Engineer: The target is a histone family DNA-binding protein from Pseudomonadota: MNKSDLAKAVAEKTGLSRAQAGEAVDSAIEAIVGSVKGNDSVQIAGFGTFYAKHREAREVRNPRTGETMMSKARTQAAFRPAAALKDI

The starting design is a 71-residue minibinder: DNPSEKAREEFIERFRKVYEKAKEKGNEELAEKAMVLYVIIEEVAERLGISEELYKGGIEQLELIDEALNQ

Predicted complex (target, then binder):
Amino acid sequence: MNKSDLAKAVAEKTGLSRAQAGEAVDSAIEAIVGSVKGNDSVQIAGFGTFYAKHREAREVRNPRTGETMMSKARTQAAFRPAAALKDI
Amino acid sequence: DNPSEKAREEFIERFRKVYEKAKEKGNEELAEKAMVLYVIIEEVAERLGISEELYKGGIEQLELIDEALNQ
């Protein structure tokens, strides 16, 4: 299962060509990625939320050696479903 | 082992089971929700790197889809 399969499904439902549907899927993914990189979120009703978990460069200490070092700044993507915890 | 890679393997396996179950039940809507989730999570991971919180969130969504299939 890949992006091409998703584009095929989109094309069938919308009447778009496979090429147009592929471009739409790519653009949606790029929008999600761009928002997460900007420390923003993408909330999709009935589906879930993509959000950023960023790790700032900051002073950290090795608990064994006491050595001080700088962690690397980076953005990690995260996903949260809309539903809360509940028993089945 | 790497927790993010382990979470990814579990996510992929859970997707296959839920997607096949939705197709067997003829529930095209939930099959599409699972497919959309799978494709977008993998594409986001490809561009931003795998993360445990990405795949664990994806697994939770697949569990919700699976619960809906049982109703």

How does it sit?

Analyst: Binder helix 2 runs past the target's Met1 and Leu6, across Phe47, Phe50 and Phe79, and on to Val33. Helix 3 lies by target Ala78 and Pro81, while helix 1 touches Met1. All structures and outcomes here are computed, with no experiment to confirm them.

Engineer: What if the binder takes glutamate 43 to asparagine, arginine 47 to phenylalanine and glutamate 67 to alanine?

Analyst: That variant is predicted to bind worse. Position 47 loses its salt bridge to target Glu30 and its contact with Ile29, a plausible cause. Asn43 keeps the same partners, and position 67 has no steady ones.

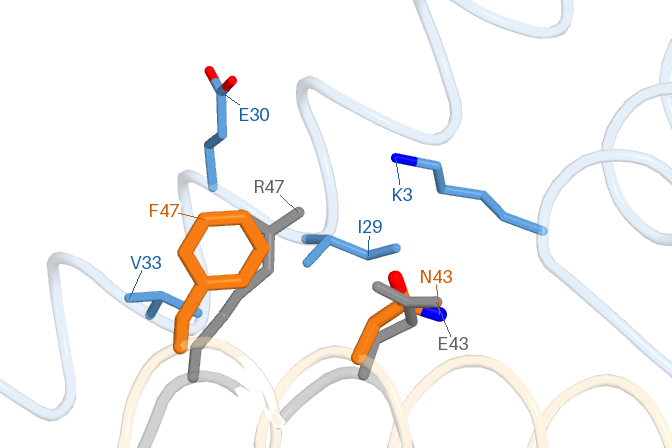
Arginine 47 to phenylalanine and glutamate 43 to asparagine, old side chains gray and new orange, with target Lys3, Ile29, Glu30 and Val33 blue. Only one of the repeated predictions is pictured each time, with dashes for its possible hydrogen bonds; the discussion ignores those that don't recur across predictions.

Engineer: And valine 39 to methionine, in helix 2?

Analyst: The predicted effect is negative. Both this position and binder Met35 lose target Leu6, suggesting that the longer chain fits poorly.

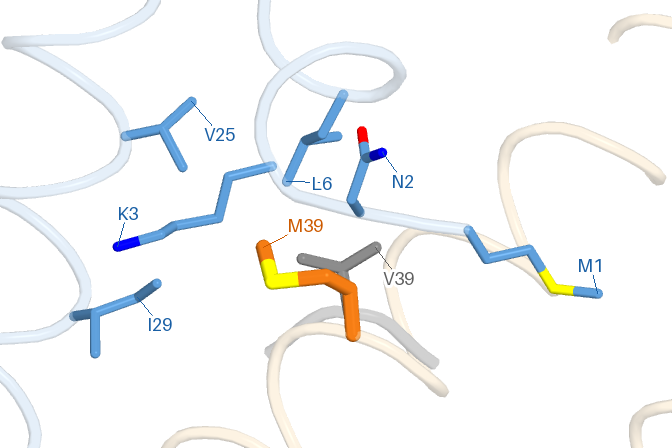
Valine 39 to methionine, near target Asn2, Lys3 and Leu6.

Engineer: Glutamate 42 to methionine, with glutamate 53 to aspartate?

Analyst: The pair is predicted to be neutral. Position 42 makes no steady contact, and the shorter acid at 53 still pairs with target Lys53.

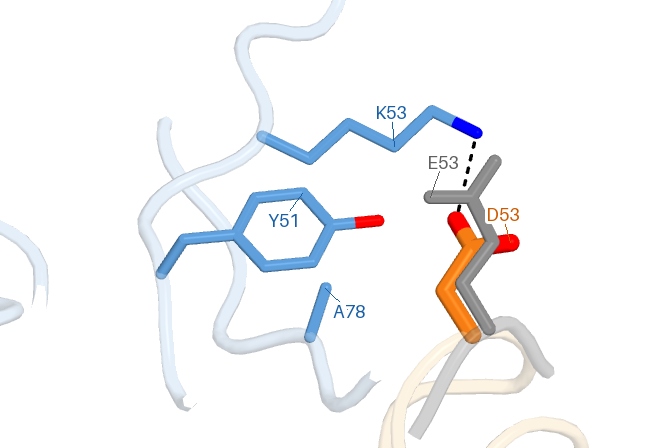
Glutamate 53 to aspartate, beside target Lys53 and Ala78.

Engineer: What about leucine 64 to tyrosine, in helix 3?

Analyst: It is predicted to bind about as well. The ring keeps target Pro81 and adds Leu85, without evident benefit. The starting sequence remains the working design.

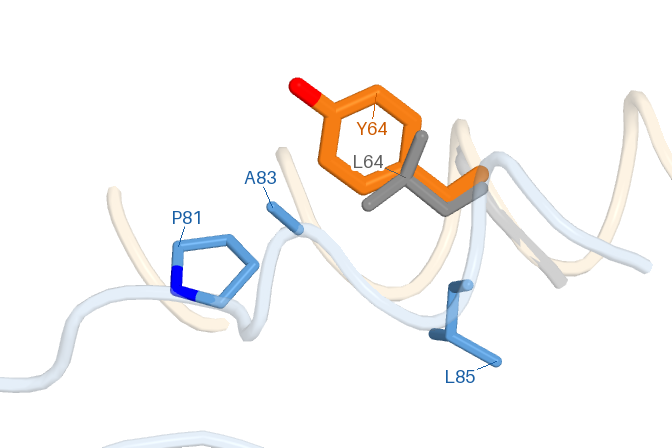
Leucine 64 to tyrosine, with target Pro81 and Leu85.

Engineer: Leucine 37 to isoleucine, plus leucine 64 to valine?

Analyst: This is predicted to be deleterious. Ile37 still meets target Phe47 and Phe79, while Val64 trades Pro81 for Leu85. Both new residues branch near the backbone, which may suit these helices less well.

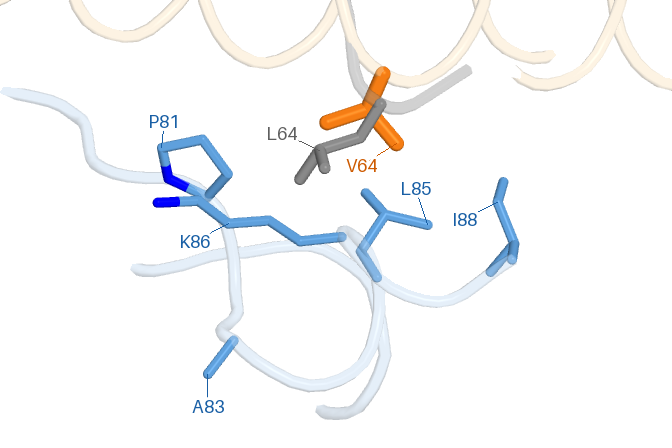
Leucine 64 to valine, near target Pro81 and Leu85.

Engineer: How does glutamine 61 to phenylalanine fare?

Analyst: It is predicted to bind better and enters the working design. Glutamine touches target Pro81 and hydrogen-bonds to the backbone of Phe47. The ring gives up that bond but nestles among Phe47, Phe79, Pro81 and Leu85, apparently a better match for this nonpolar patch.

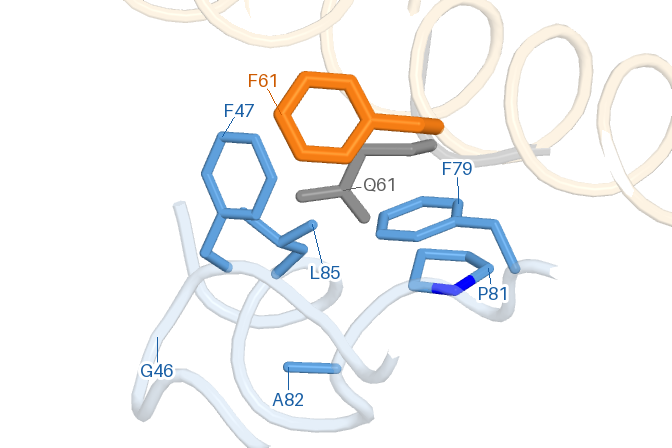
Glutamine 61 to phenylalanine, among target Phe47, Phe79, Pro81 and Leu85.

Engineer: Valine 36 to threonine, together with isoleucine 40 to leucine?

Analyst: The predicted effect is positive, and both carry forward. Thr36 adds target Leu6 to its contact with Phe47, and Leu40 reaches Phe47 as well as Phe50. Helix 2 probably fits more closely, though neither replacement can be credited alone.

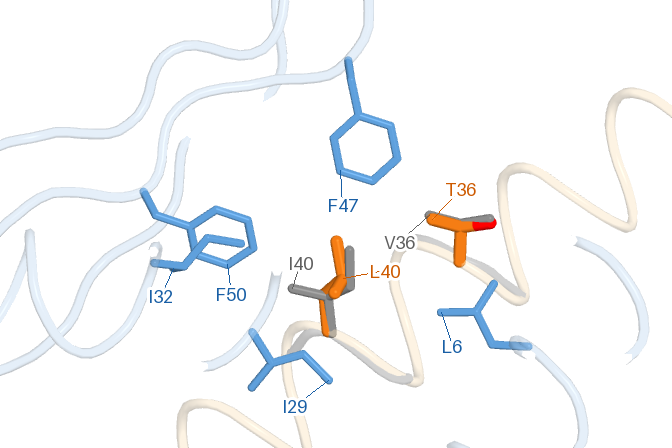
Valine 36 to threonine and isoleucine 40 to leucine, with target Leu6, Phe47 and Phe50.

Engineer: Glutamate 32 to aspartate and leucine 40 to glutamate?

Analyst: That variant is predicted to bind far worse, and it cannot be placed reliably on the target. Burying a charge against target Phe47 and Phe50 is the likely problem, although shortening residue 32 could also disturb its salt bridge to Lys13.

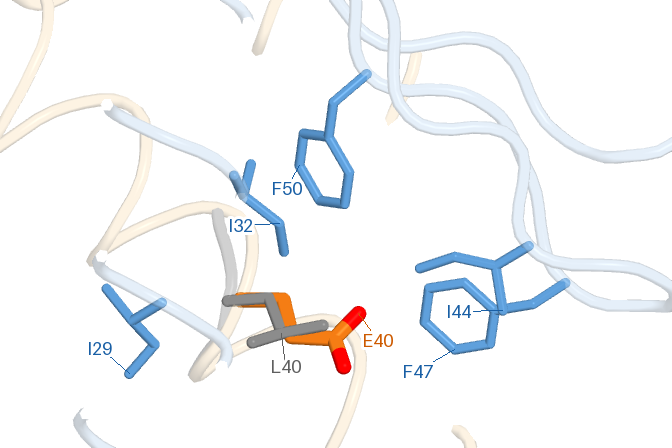
Leucine 40 to glutamate, overlaid on the earlier design's pose beside target Phe47 and Phe50.

Engineer: What of glutamate 32 to leucine, valine 39 to histidine and glutamate 43 to tyrosine?

Analyst: They are predicted to be strongly deleterious. The salt bridge to target Lys13 disappears, and binder positions 36 and 39 lose Leu6. New hydrogen bonds to target Glu30 and the Asn2 backbone apparently cannot compensate.

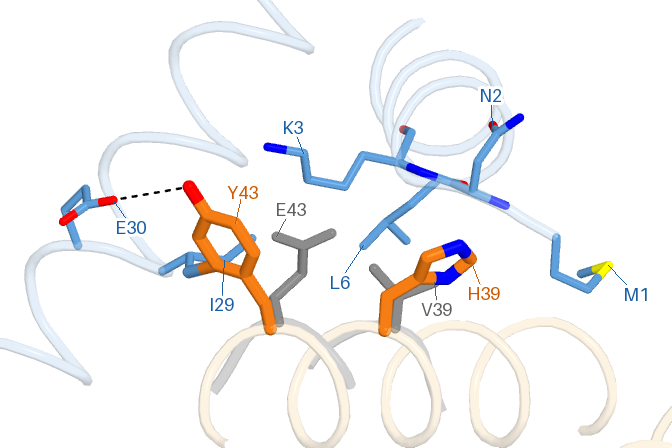
Valine 39 to histidine and glutamate 43 to tyrosine, near target Asn2, Leu6 and Glu30.

Engineer: Asparagine 2 to proline, leucine 64 to tyrosine and isoleucine 65 to leucine?

Analyst: This set is predicted to be beneficial and joins the working design. The contacts hardly explain why, since all three positions meet the target as before, Pro2 having no steady partner. Elsewhere, binder Asp1 gains a salt bridge to target Arg74, while binder Ile41 loses Phe50. Tyr64 alone appears neutral in the starting design, so the credit is uncertain.

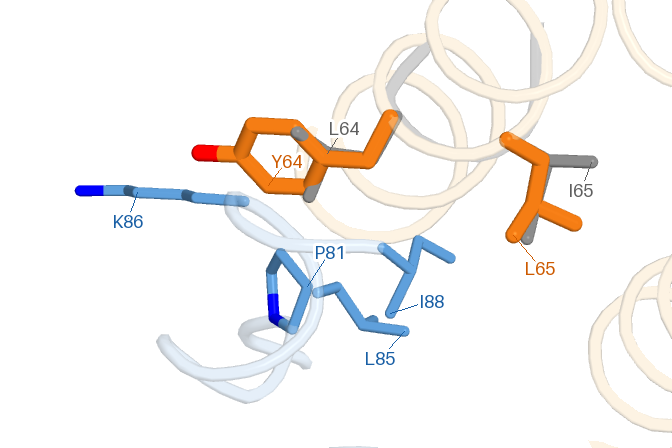
Leucine 64 to tyrosine and isoleucine 65 to leucine, with target Pro81, Leu85, Lys86 and Ile88.

Engineer: Phenylalanine 61 to leucine, with alanine 68 to leucine?

Analyst: The predicted effect is negative. Leu61 keeps the ring's partners but may fill their patch less well, and Leu68 only grazes target Ile88, against which the alanine rests.

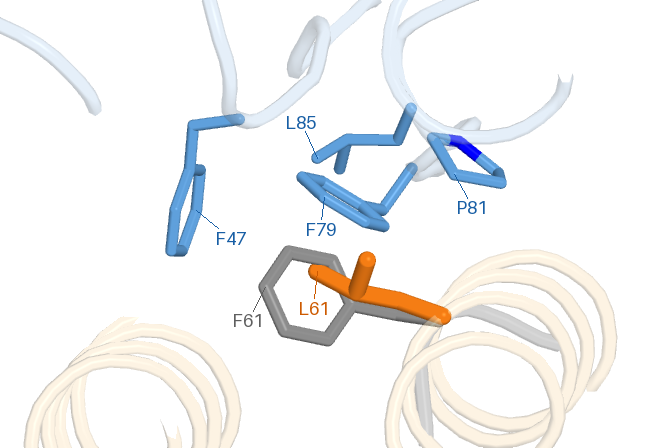
Phenylalanine 61 to leucine, among target Phe47, Phe79, Pro81 and Leu85.

Engineer: And valine 39 to leucine?

Analyst: It is predicted to bind far worse. Position 39 loses target Lys3, while binder Thr36, Leu40 and Asp1 lose Leu6, Ile29 and Arg74, respectively. Moving the branch point outward seems to unsettle the packing, so shape probably matters here beyond hydrophobicity.

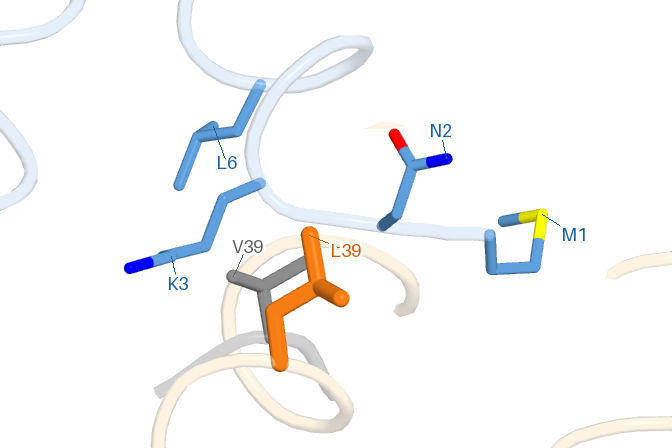
Valine 39 to leucine, beside target Asn2, Lys3 and Leu6.

Engineer: Tyrosine 38 to phenylalanine and leucine 48 to methionine?

Analyst: These are predicted to be neutral and are not kept. Phe38 still touches target Met1, and Met48 retains Val33, Val36, Lys37 and Ala77. Binder Asp1 loses its salt bridge here too, suggesting that it matters little.

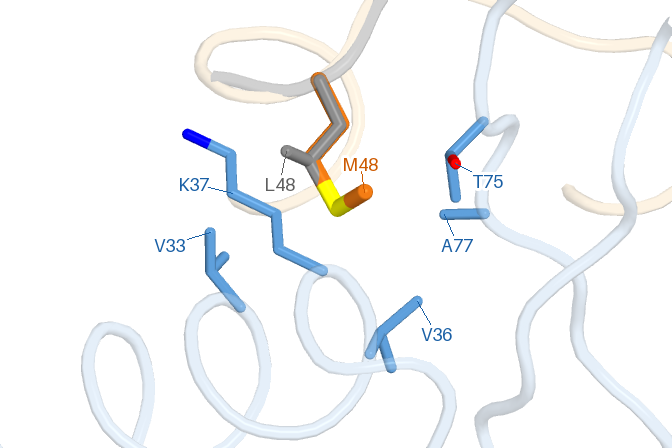
Leucine 48 to methionine, with target Val33, Val36, Lys37 and Ala77.

Engineer: How about leucine 37 to arginine, tyrosine 38 to phenylalanine and leucine 54 to methionine?

Analyst: The predicted effect is strongly negative. Position 37 loses target Phe79 and binder Thr36 loses Phe47, although Met54 picks up Phe79. Arginine's charge on this nonpolar surface is the main suspect.

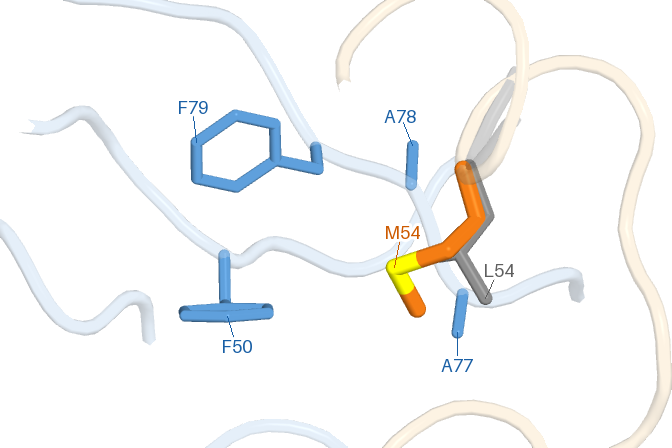
Leucine 54 to methionine, near target Phe50, Ala77, Ala78 and Phe79.

Engineer: Tyrosine 19 to phenylalanine, valine 39 to alanine and leucine 40 to isoleucine?

Analyst: The variant is predicted to bind worse. Phe19 keeps target Met1, but Ala39 no longer reaches Asn2 or Lys3, and Ile40 gives up Ile29 and Phe47. Sparser packing along helix 2 is the likely cost.

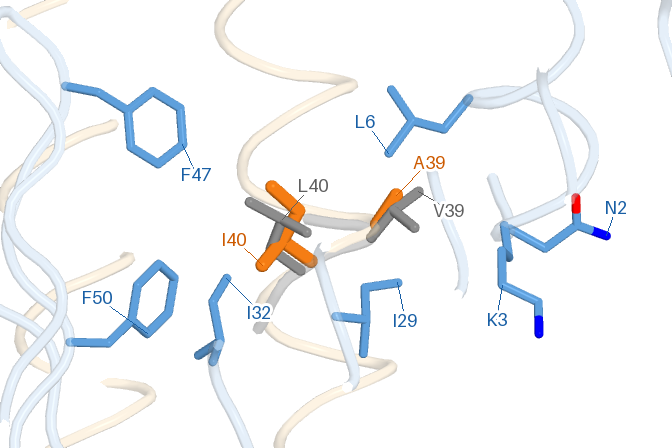
Valine 39 to alanine and leucine 40 to isoleucine, with target Lys3, Leu6, Phe47 and Phe50.

Engineer: Arginine 47 to asparagine, glycine 58 to phenylalanine and phenylalanine 61 to tryptophan?

Analyst: Together they are predicted to be highly deleterious. Trp61 retains only target Leu85, Phe58 finds no steady partner, and Asn47 loses Ile29. The added bulk may keep helix 3 from settling against the target's rings.

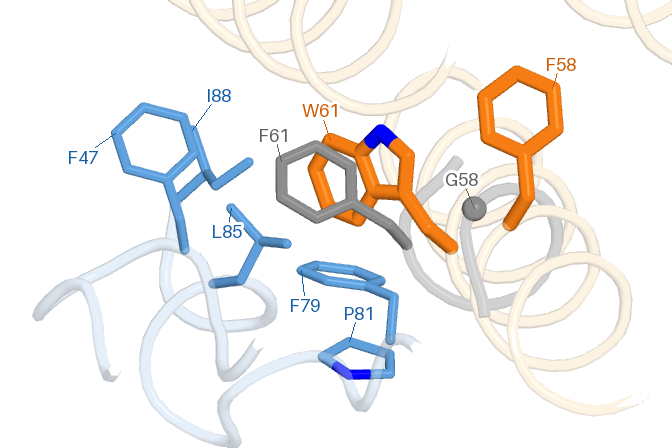
Glycine 58 to phenylalanine and phenylalanine 61 to tryptophan, near target Phe47, Phe79 and Leu85.

Engineer: Glutamate 32 to valine, plus alanine 68 to leucine?

Analyst: The predicted effect is negative. Val32 cannot form the salt bridge to target Lys13. Leu68 still contacts Ile88, but both variants containing it fare worse, so it may share the blame.

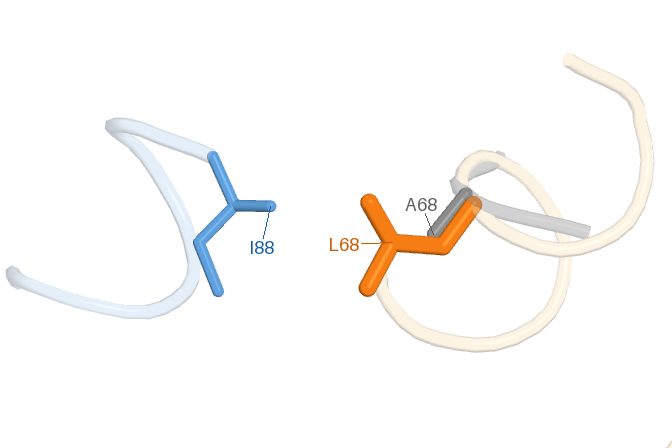
Alanine 68 to leucine, beside target Ile88.

Engineer: Valine 39 to isoleucine, with phenylalanine 61 to alanine?

Analyst: This is predicted to be neutral, so the working design stands. Ile39, branched like valine, keeps its partners and adds target Met1. Ala61 holds only Pro81, while binder Tyr64 gains target Ala82 and Ala83. Those gains may offset the missing ring, but the effects cannot be separated.

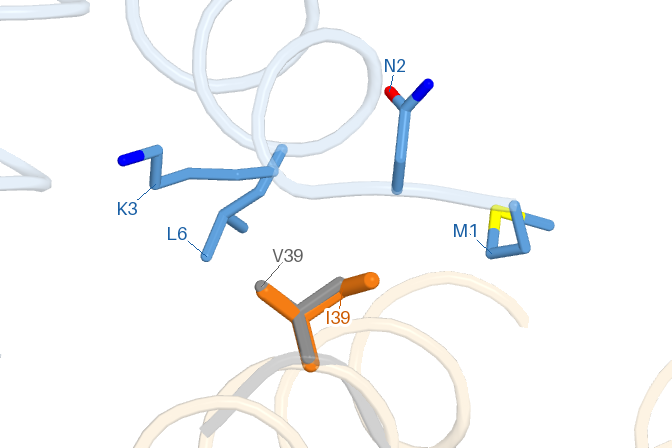
Valine 39 to isoleucine, with target Met1, Asn2, Lys3 and Leu6.

Engineer: Which design is best overall?

Analyst: The working design with Pro2, Thr36, Leu40, Phe61, Tyr64 and Leu65, which is predicted to bind far better than the start: DPPSEKAREEFIERFRKVYEKAKEKGNEELAEKAMTLYVLIEEVAERLGISEELYKGGIEFLEYLDEALNQ

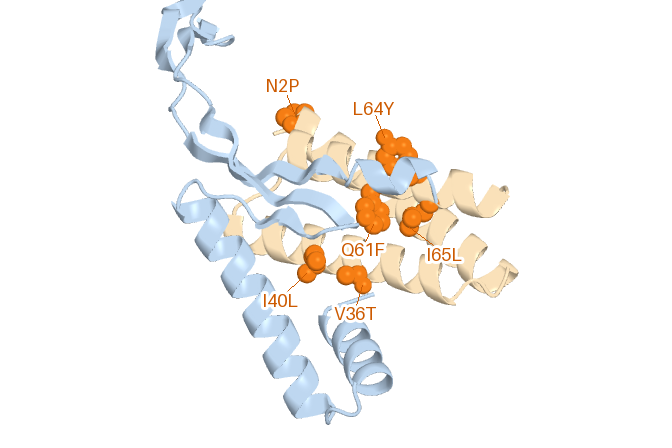
The final complex, target pale blue and binder pale orange, with side chains that differ from the start as orange spheres.

Engineer: What does this target want from a binder?

Analyst: The predictions favor well-fitted nonpolar side chains over target Phe47, Phe50 and Phe79, supplied by binder Leu37, Leu40 and Phe61, with Leu48 and Leu54 extending the contact surface. Phe61 is the only replacement with a predicted benefit on its own. Beside target Lys3 and Leu6, they favor valine at position 39, or possibly isoleucine, over leucine or methionine. At the edges, they favor keeping binder Glu32 opposite target Lys13, and accept either acid opposite Lys53.

The combined variants suggest, less certainly, keeping binder Arg47 and avoiding charge at 37 and 40, extra bulk at 58 and 68, and tryptophan at 61.